Changing an antibody Fv against a bacterial Tox-URI2 domain-containing protein

The target is a bacterial Tox-URI2 domain-containing protein: MKPHGNSHDNMDEHHLYEILDKQENDIFKYGVSGDPLKEDGTSPRAEKQIRFLNKAVGWLRYFGEVLLTGIKGRKTAEDIENQYIEEYRKKHGRKPRGNS

The starting Fv, numbered sequentially along each chain (H: heavy, L: light, no prefix for target residues): VH: EVKLHQSGAELVNPGASVKISCKAPGYTSTSSKMEWVKQRPGHGLEWIGEINLVIGDTNYNEKFKDKATFTADTSSNTAYMQLSSLTSDDSAVYYCAKDEFKYWGQGTTVTVSS VL: DIELTQSPSSMYASLGERVTITCKASQDILGLLNWFQQKPGKSPKTLIYHASNLMDGVPSRFSGSGSGQDYSLIISSLEFEDMGIYYCLQTVKSPFTFGGGTKLELK

Modelled complex:
Amino acid sequence: MKPHGNSHDNMDEHHLYEILDKQENDIFKYGVSGDPLKEDGTSPRAEKQIRFLNKAVGWLRYFGEVLLTGIKGRKTAEDIENQYIEEYRKKHGRKPRGNS
Amino acid sequence: EVKLHQSGAELVNPGASVKISCKAPGYTSTSSKMEWVKQRPGHGLEWIGEINLVIGDTNYNEKFKDKATFTADTSSNTAYMQLSSLTSDDSAVYYCAKDEFKYWGQGTTVTVSS
Amino acid sequence: DIELTQSPSSMYASLGERVTITCKASQDILGLLNWFQQKPGKSPKTLIYHASNLMDGVPSRFSGSGSGQDYSLIISSLEFEDMGIYYCLQTVKSPFTFGGGTKLELK
Repeated sequence: MKPHGNSHDNMDEHHLYEILDKQENDIFKYGVSGDPLKEDGTSPRAEKQIRFLNKAVGWLRYFGEVLLTGIKGRKTAEDIENQYIEEYRKKHGRKPRGNS
Repeated sequence: EVKLHQSGAELVNPGASVKISCKAPGYTSTSSKMEWVKQRPGHGLEWIGEINLVIGDTNYNEKFKDKATFTADTSSNTAYMQLSSLTSDDSAVYYCAKDEFKYWGQGTTVTVSS
Repeated sequence: DIELTQSPSSMYASLGERVTITCKASQDILGLLNWFQQKPGKSPKTLIYHASNLMDGVPSRFSGSGSGQDYSLIISSLEFEDMGIYYCLQTVKSPFTFGGGTKLELK
């Protein structure tokens, strides 16, 4: 049985992810994706970006994290992403570098 | 299922400090954030704040920013919360939680003696 | 801070009865509402995340619904083990906040 039950079923299901920067100890980016999560719970969309970022710097600086799963509908997912970006902006005085 | 293990109960004197640990398993969670919650009878549940176990970033409820200090040991996947200058108002059960509060620790009772 | 108001604060219900508990937020929380059960002397156990997603291992008699500011937890047919205190929690905006709880007791 899959670890998430059937939250992966679905053309409408989205997840929110973040990409972390281990060198700056900072959140690089928030993002959303409607792609199904992998069996290990990772986001294919986030992992693709992380591979690109790490290749560009030559070491494993960037890491992915799925924050929320089972979000129904793209509009709701984008609204949640914007709320996370706004919370970050209020705390840090700027958007995450990958969301600017 | 994620099982969070917290350190044992504490009986401490007023004015002292206490440090509570919460260890997470490393394989079933995709989130690096650990949440901390206080529960007192008559005061409900209160979010204290959170720490990111990978990058060390913290976010404190303003109410607790002068009371609680979060640290983490990423190699052991363990978060710590230190409570300082203890008073009777700090006597409570403290929980850690992970993955959008889907998983909770067993709780750590702190009793500040009179 | 976002205030969550649960109703009722306590209730008695009979085995087999349909139970509804509500949580009203002071502003739109975008469906980011969790429901937890807590039994005396035990840690919280999450039942539902994001308003309507049932945690693995939670009986199907539990369900959640709602959007915007108004959310409900429903137990379709009450069982003895369902007694305890139920809480809602929003995670859209810091500080994260909990409802005041609903104590559910067997009649």

Nothing here has been tested at the bench; all structures and binding effects are model predictions.

The first variant is H:S31R/H:T58E/L:L32E. In the starting design, our initial template, H:S31 grazes E65, V66 and L67, the H:T58 backbone hydrogen-bonds to K91, and L:L32 rests against L68 and I80. The predicted grip loosens sharply, and no reliable pose emerges. Putting a charge against greasy L68 and I80 is a plausible cause, though any of the changes could contribute.

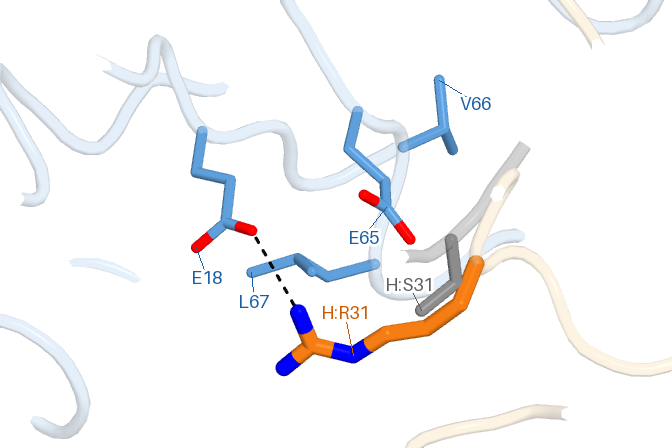
H:S31R near E18, E65, V66 and L67, with the old side chain gray, the new one orange and the target's residues blue. Only one of the repeated predictions is pictured each time, with dashes for its possible hydrogen bonds; some don't hold up in repeat predictions, and the text doesn't count them.

Next is H:S32M/H:I55Q/L:S94H. H:S32 hydrogen-bonds to E65, H:I55 lies against L20, N25 and D26, and L:S94 brushes E87. The prediction: a worse binder. Methionine keeps the backbone bond and packs on E65, glutamine retains only L20, and histidine finds no steady partner. The H:D57 salt bridge to K91 also goes. Losing the serine hydroxyl and some isoleucine packing may both matter.

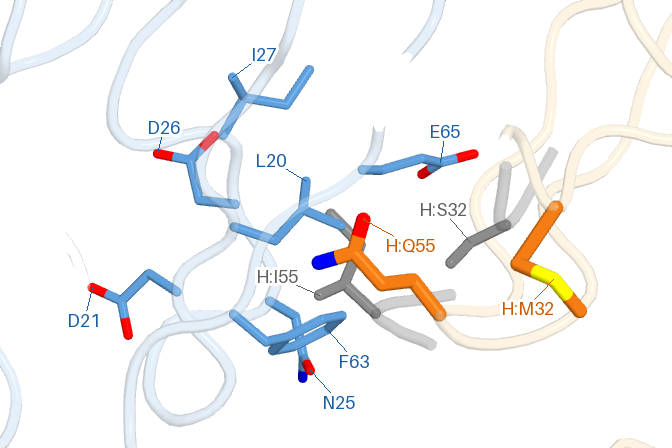
H:I55Q and H:S32M with L20, N25, D26 and E65.

In H:T30I/L:L30T/L:H50F, the original H:T30 touches G41, L:L30 covers D79 and I80, and L:H50 leans on L68 while hydrogen-bonding to the T69 backbone. Against the template, this variant ranks far lower for predicted binding. It has no dependable pose, so contacts cannot tell us which change is responsible.

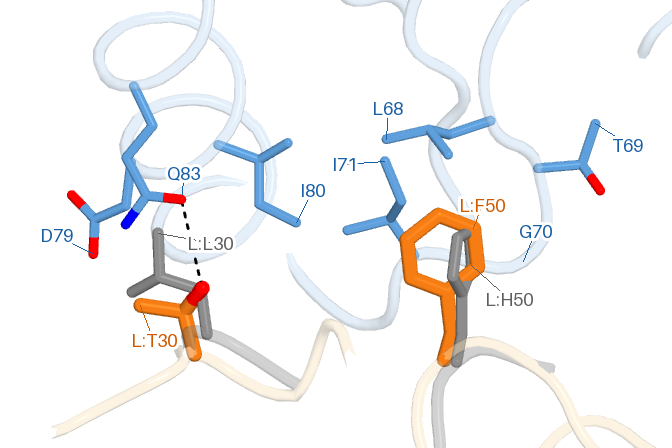
L:H50F and L:L30T with L68, T69, D79 and I80.

H:S31D/H:I55M/L:Y49L changes the serine near E65, the isoleucine on L20, N25 and D26, and a framework tyrosine that just reaches T69. The modelled interaction suffers badly, with no trustworthy placement. An aspartate beside E65 could be repelled, but that is only a guess.

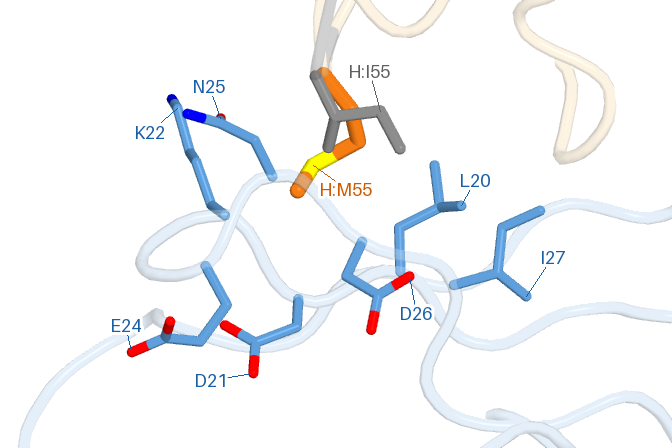
H:I55M, laid onto the template's pose, with L20, N25 and D26.

H:D57Y/L:L30Y replaces the CDR-H2 aspartate paired with K91 and the CDR-L1 leucine on D79 and I80. The predicted grip tightens, and this becomes the template. H:Y57 packs against I27 and H92 and hydrogen-bonds to K91 and H92, while L:Y30 lies on T76 and I80. H:V54 and H:I55 pick up F63, although some bonds to T69 and G70 disappear. Tyrosine offers both a broad ring and a hydroxyl, which probably suits the mixed surface around H:57, but this variant cannot divide the credit.

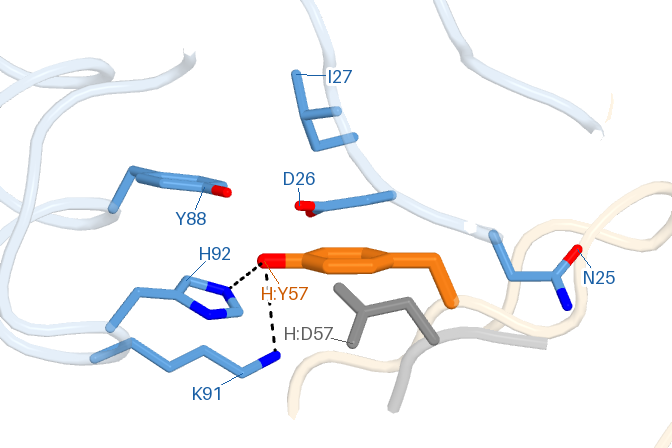
H:D57Y with I27, Y88, K91 and H92.

L:K93P changes a CDR-L3 lysine that only skims Q83 and E87. The computed result: a better binder, and the new template. Proline nestles against Q83, Y84 and E87 on a target helix. L:Y30 trades T76 for packing and a hydrogen bond with Q83, and H:N52 bonds to E65. A compact ring probably fits here better than a flexible lysine, and may also steady the loop.

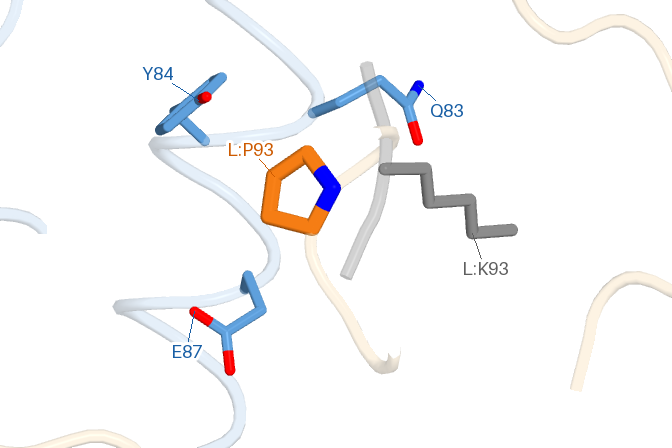
L:K93P with Q83, Y84 and E87.

H:S32L/H:Y57H/L:H50L alters the serine bonded to E65, the tyrosine on I27, K91 and H92, and the histidine on L68 and T69. It ranks below the template for predicted binding. H:L32 keeps the backbone bond and packs on E65, H:H57 hardly reaches its neighbours, and L:L50 moves to I71. The lost side-chain hydrogen bonds on the heavy chain are a likely cost.

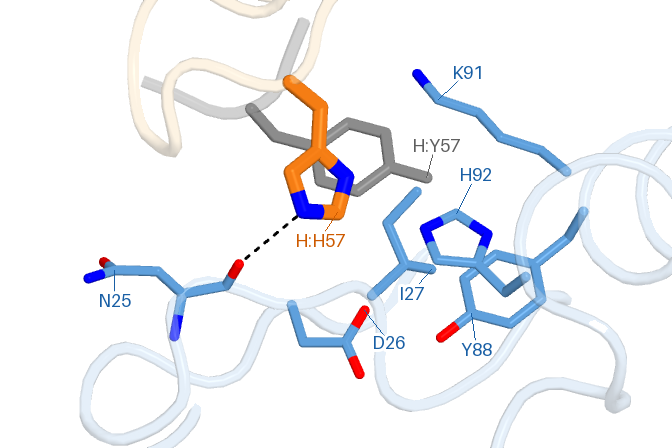
H:Y57H with I27, Y88, K91 and H92.

H:T30Y/H:Y57P/L:Y30S changes the threonine that touches G41 and pairs backbones with V66, the same CDR-H2 tyrosine, and the light-chain tyrosine on D79, I80 and Q83. The interaction is predicted to suffer. H:Y30 settles on V66 and T69, but H:P57 merely brushes N25 and L:S30 keeps only I80. New contacts with E65 and E18 apparently fail to make up for these losses.

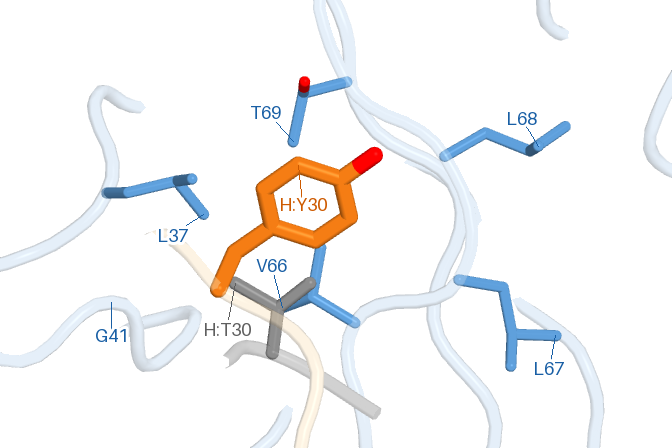
H:T30Y with G41, V66 and T69.

H:Y57D alone returns the tyrosine on I27, K91 and H92 to aspartate. The computed grip loosens greatly. The K91 salt bridge comes back, but the ring's contacts vanish, as do H:I55's contact with F63 and L:S94's bond to E87. This isolates a strong preference for tyrosine over aspartate. An exposed salt bridge often earns little, and a charge beside I27 and near D26 may be unwelcome.

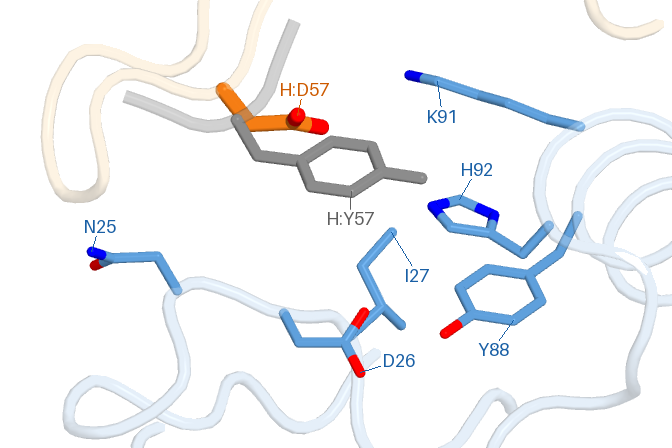
H:Y57D with D26, I27, K91 and H92.

L:T91L changes a CDR-L3 threonine that scarcely meets Y84. The prediction: a much worse binder. Leucine scarcely meets Y84 either, so local contacts don't explain it. Distant contacts shift, including loss of the bonds from H:S32 to E65 and H:T58 to K91. Perhaps the larger side chain disturbs the loop or the pairing of the antibody's domains.

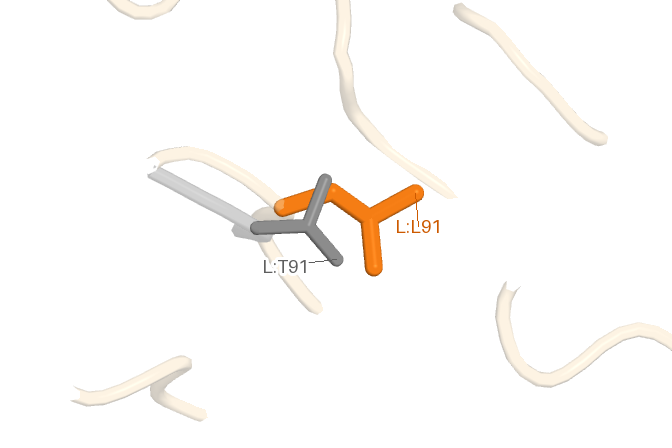
L:T91L, with no target residue close enough to be drawn.

In H:N52W/H:E100I/L:H50L, the outgoing H:N52 bonds to E65, H:E100 in CDR-H3 rests on L68, and L:H50 contacts L68 and T69. The variant ranks higher for predicted binding and takes over as template. H:W52 spreads across E18, L20 and I27 and hydrogen-bonds to E18, H:I100 covers L67 and L68, and L:L50 meets I71. All three put hydrophobic side chains against hydrophobic target surface, a reasonable explanation for the joint gain. None is isolated, and L:H50L also appeared in a weaker variant.

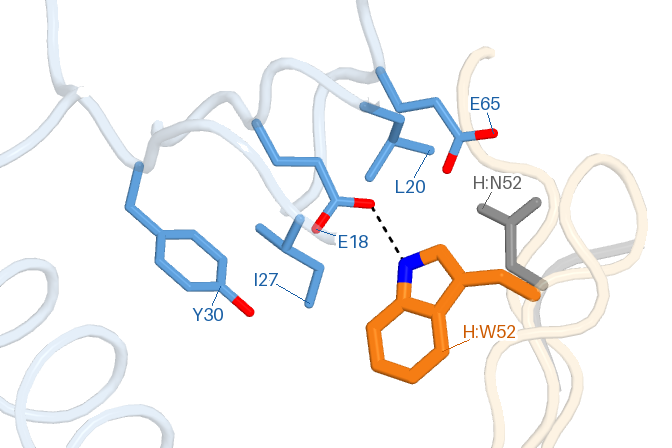
H:N52W with target residues E18, L20, I27, Y30 and E65.

L:Y30F/L:S94F removes two hydroxyls: L:Y30 lies on D79 and Q83 and bonds to Q83, while L:S94 bonds to E87 through backbone and side chain. The modelled interaction is essentially unaffected, so the template stays. L:F30 keeps the packing, and L:F94 keeps the backbone bond and leans on E87. Either the hydroxyls contribute little or the added packing offsets them.

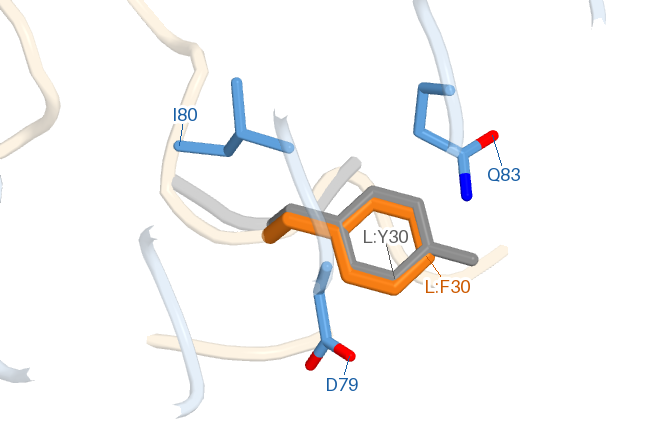
L:Y30F with D79, I80 and Q83.

H:Y57H/L:Y30S/L:L50S shrinks the residues on I27, K91 and H92, on D79 and Q83, and on I71, respectively. The predicted grip loosens. Histidine again makes only glancing contact, and H:T58 loses its bond to K91. L:S30 touches I80 and bonds to Q83, and L:S50 bonds to the T69 backbone. These small polar contacts seem not to replace the lost packing.

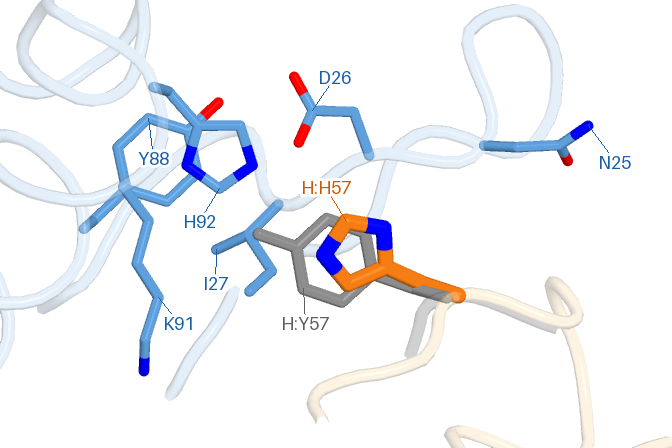
H:Y57H with N25, D26, I27 and H92.

H:Y57A/L:L32F/L:L50K changes that heavy-chain tyrosine again, along with the leucines on I80 and I71. The computed verdict: a far worse binder, with no credible pose. Losing the ring, crowding I80 and placing a charge beside I71 are all possible causes.

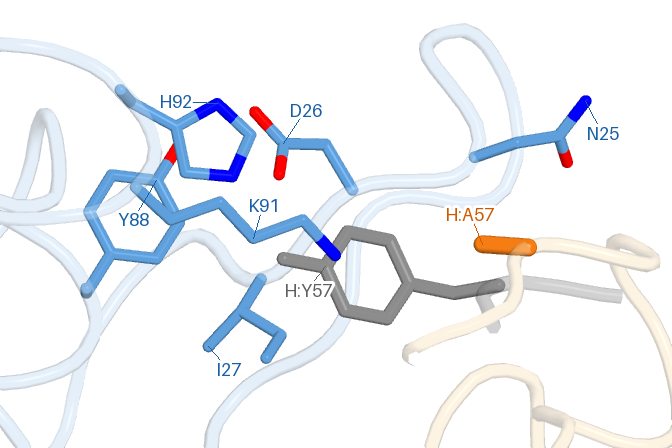
H:Y57A, laid onto the template's pose, with I27, K91 and H92.

H:V54T/H:Y57V changes the valine on F63 and the tyrosine on I27, K91 and H92. It ranks about level with the template for predicted binding and is not carried forward. H:T54 keeps F63 and adds a hydrogen bond to E65, H:V57 packs on N25, and H:T30 gains packing on V66. So tyrosine is not indispensable at H:57, although the threonine may be compensating for its loss.

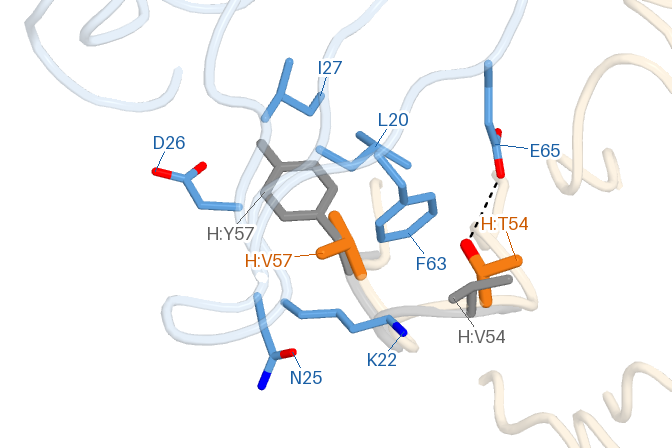
H:Y57V and H:V54T with N25, I27, F63 and E65.

H:W52D/H:Y57D/L:L50H replaces the tryptophan on E18, L20 and I27, the tyrosine on I27, K91 and H92, and the leucine on I71. The predicted interaction suffers severely, and no convincing pose is found. H:Y57D was already costly alone, and another aspartate facing E18 probably adds repulsion.

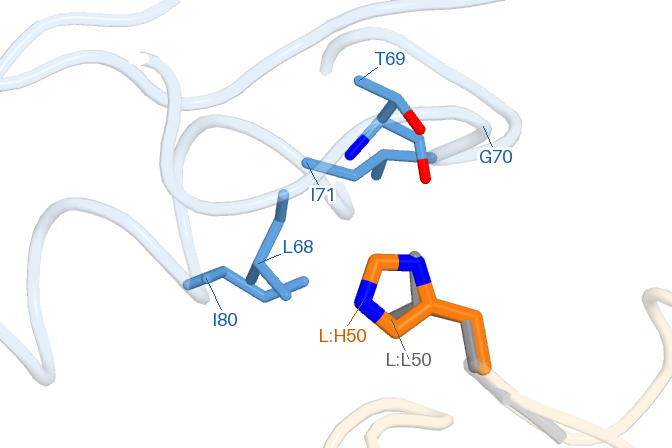
L:L50H, laid onto the template's pose, with L68, T69 and I71.

H:T30K/H:S31T/H:K33L changes a run of CDR-H1: H:T30 touches G41 and bonds to V66, H:S31 bonds to E65, and H:K33 grazes E65, L67 and Y84. The predicted grip neither tightens nor loosens appreciably, and the template stays. H:K30 bonds to the D40 backbone, H:T31 packs on E65, H:L33 remains peripheral, and L:Y30 loses its bond to Q83. This stretch seems able to trade one modest contact for another.

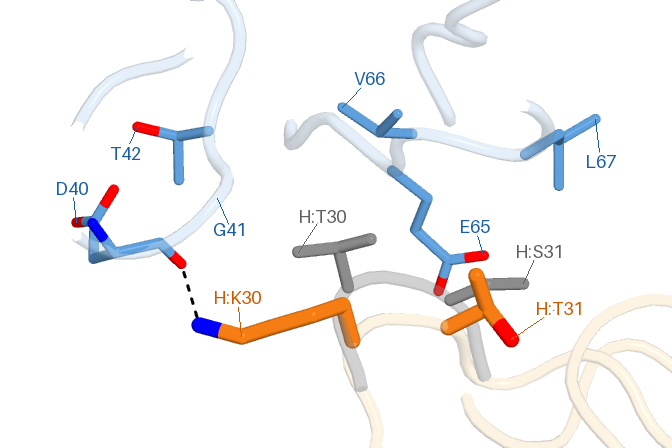
H:T30K and H:S31T with D40, G41, E65 and V66.

The best design overall carries H:N52W/H:D57Y/H:E100I/L:L30Y/L:H50L/L:K93P. It is predicted to bind far better than the start, and its modelled interface is confident.

Its sequence is: VH: EVKLHQSGAELVNPGASVKISCKAPGYTSTSSKMEWVKQRPGHGLEWIGEIWLVIGYTNYNEKFKDKATFTADTSSNTAYMQLSSLTSDDSAVYYCAKDIFKYWGQGTTVTVSS VL: DIELTQSPSSMYASLGERVTITCKASQDIYGLLNWFQQKPGKSPKTLIYLASNLMDGVPSRFSGSGSGQDYSLIISSLEFEDMGIYYCLQTVPSPFTFGGGTKLELK

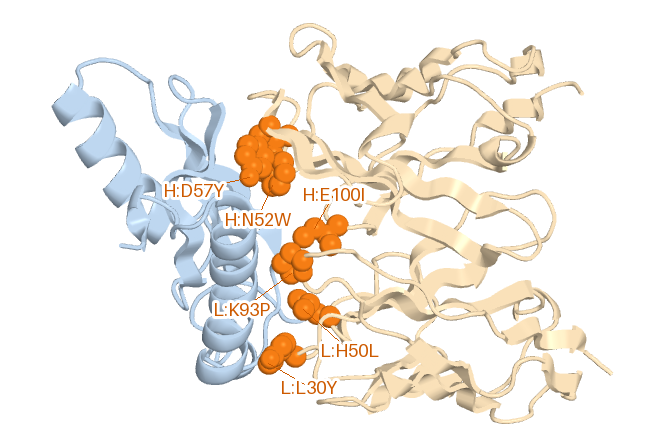
The whole final complex, with the target pale blue, the binder pale orange and side chains that differ from the start as orange spheres.

For this target, the predictions favor broad packing with hydrogen bonds at its edges. CDR-H2 carries much of it, with tryptophan at H:52 over E18, L20 and I27, isoleucine at H:55 on L20 and F63, and tyrosine at H:57 reaching K91 and H92. Valine at H:57 holds level when paired with H:V54T. Aliphatic residues at H:100, L:50 and L:32 match L67, L68, I71 and I80, though their individual contributions are untested. Along the helix, the predictions favor proline at L:93 and an aromatic ring at L:30, whose hydroxyl appears optional. Serine at H:32 is worth keeping for its bonds to E65.

The clearest things to avoid are aspartate at H:57, despite its salt bridge, and leucine at L:91, despite its minimal target contact. On the weaker evidence of combined changes, the predictions also discourage charges against the hydrophobic patches, acids near E18 or E65, and shrinking both interface tyrosines at once.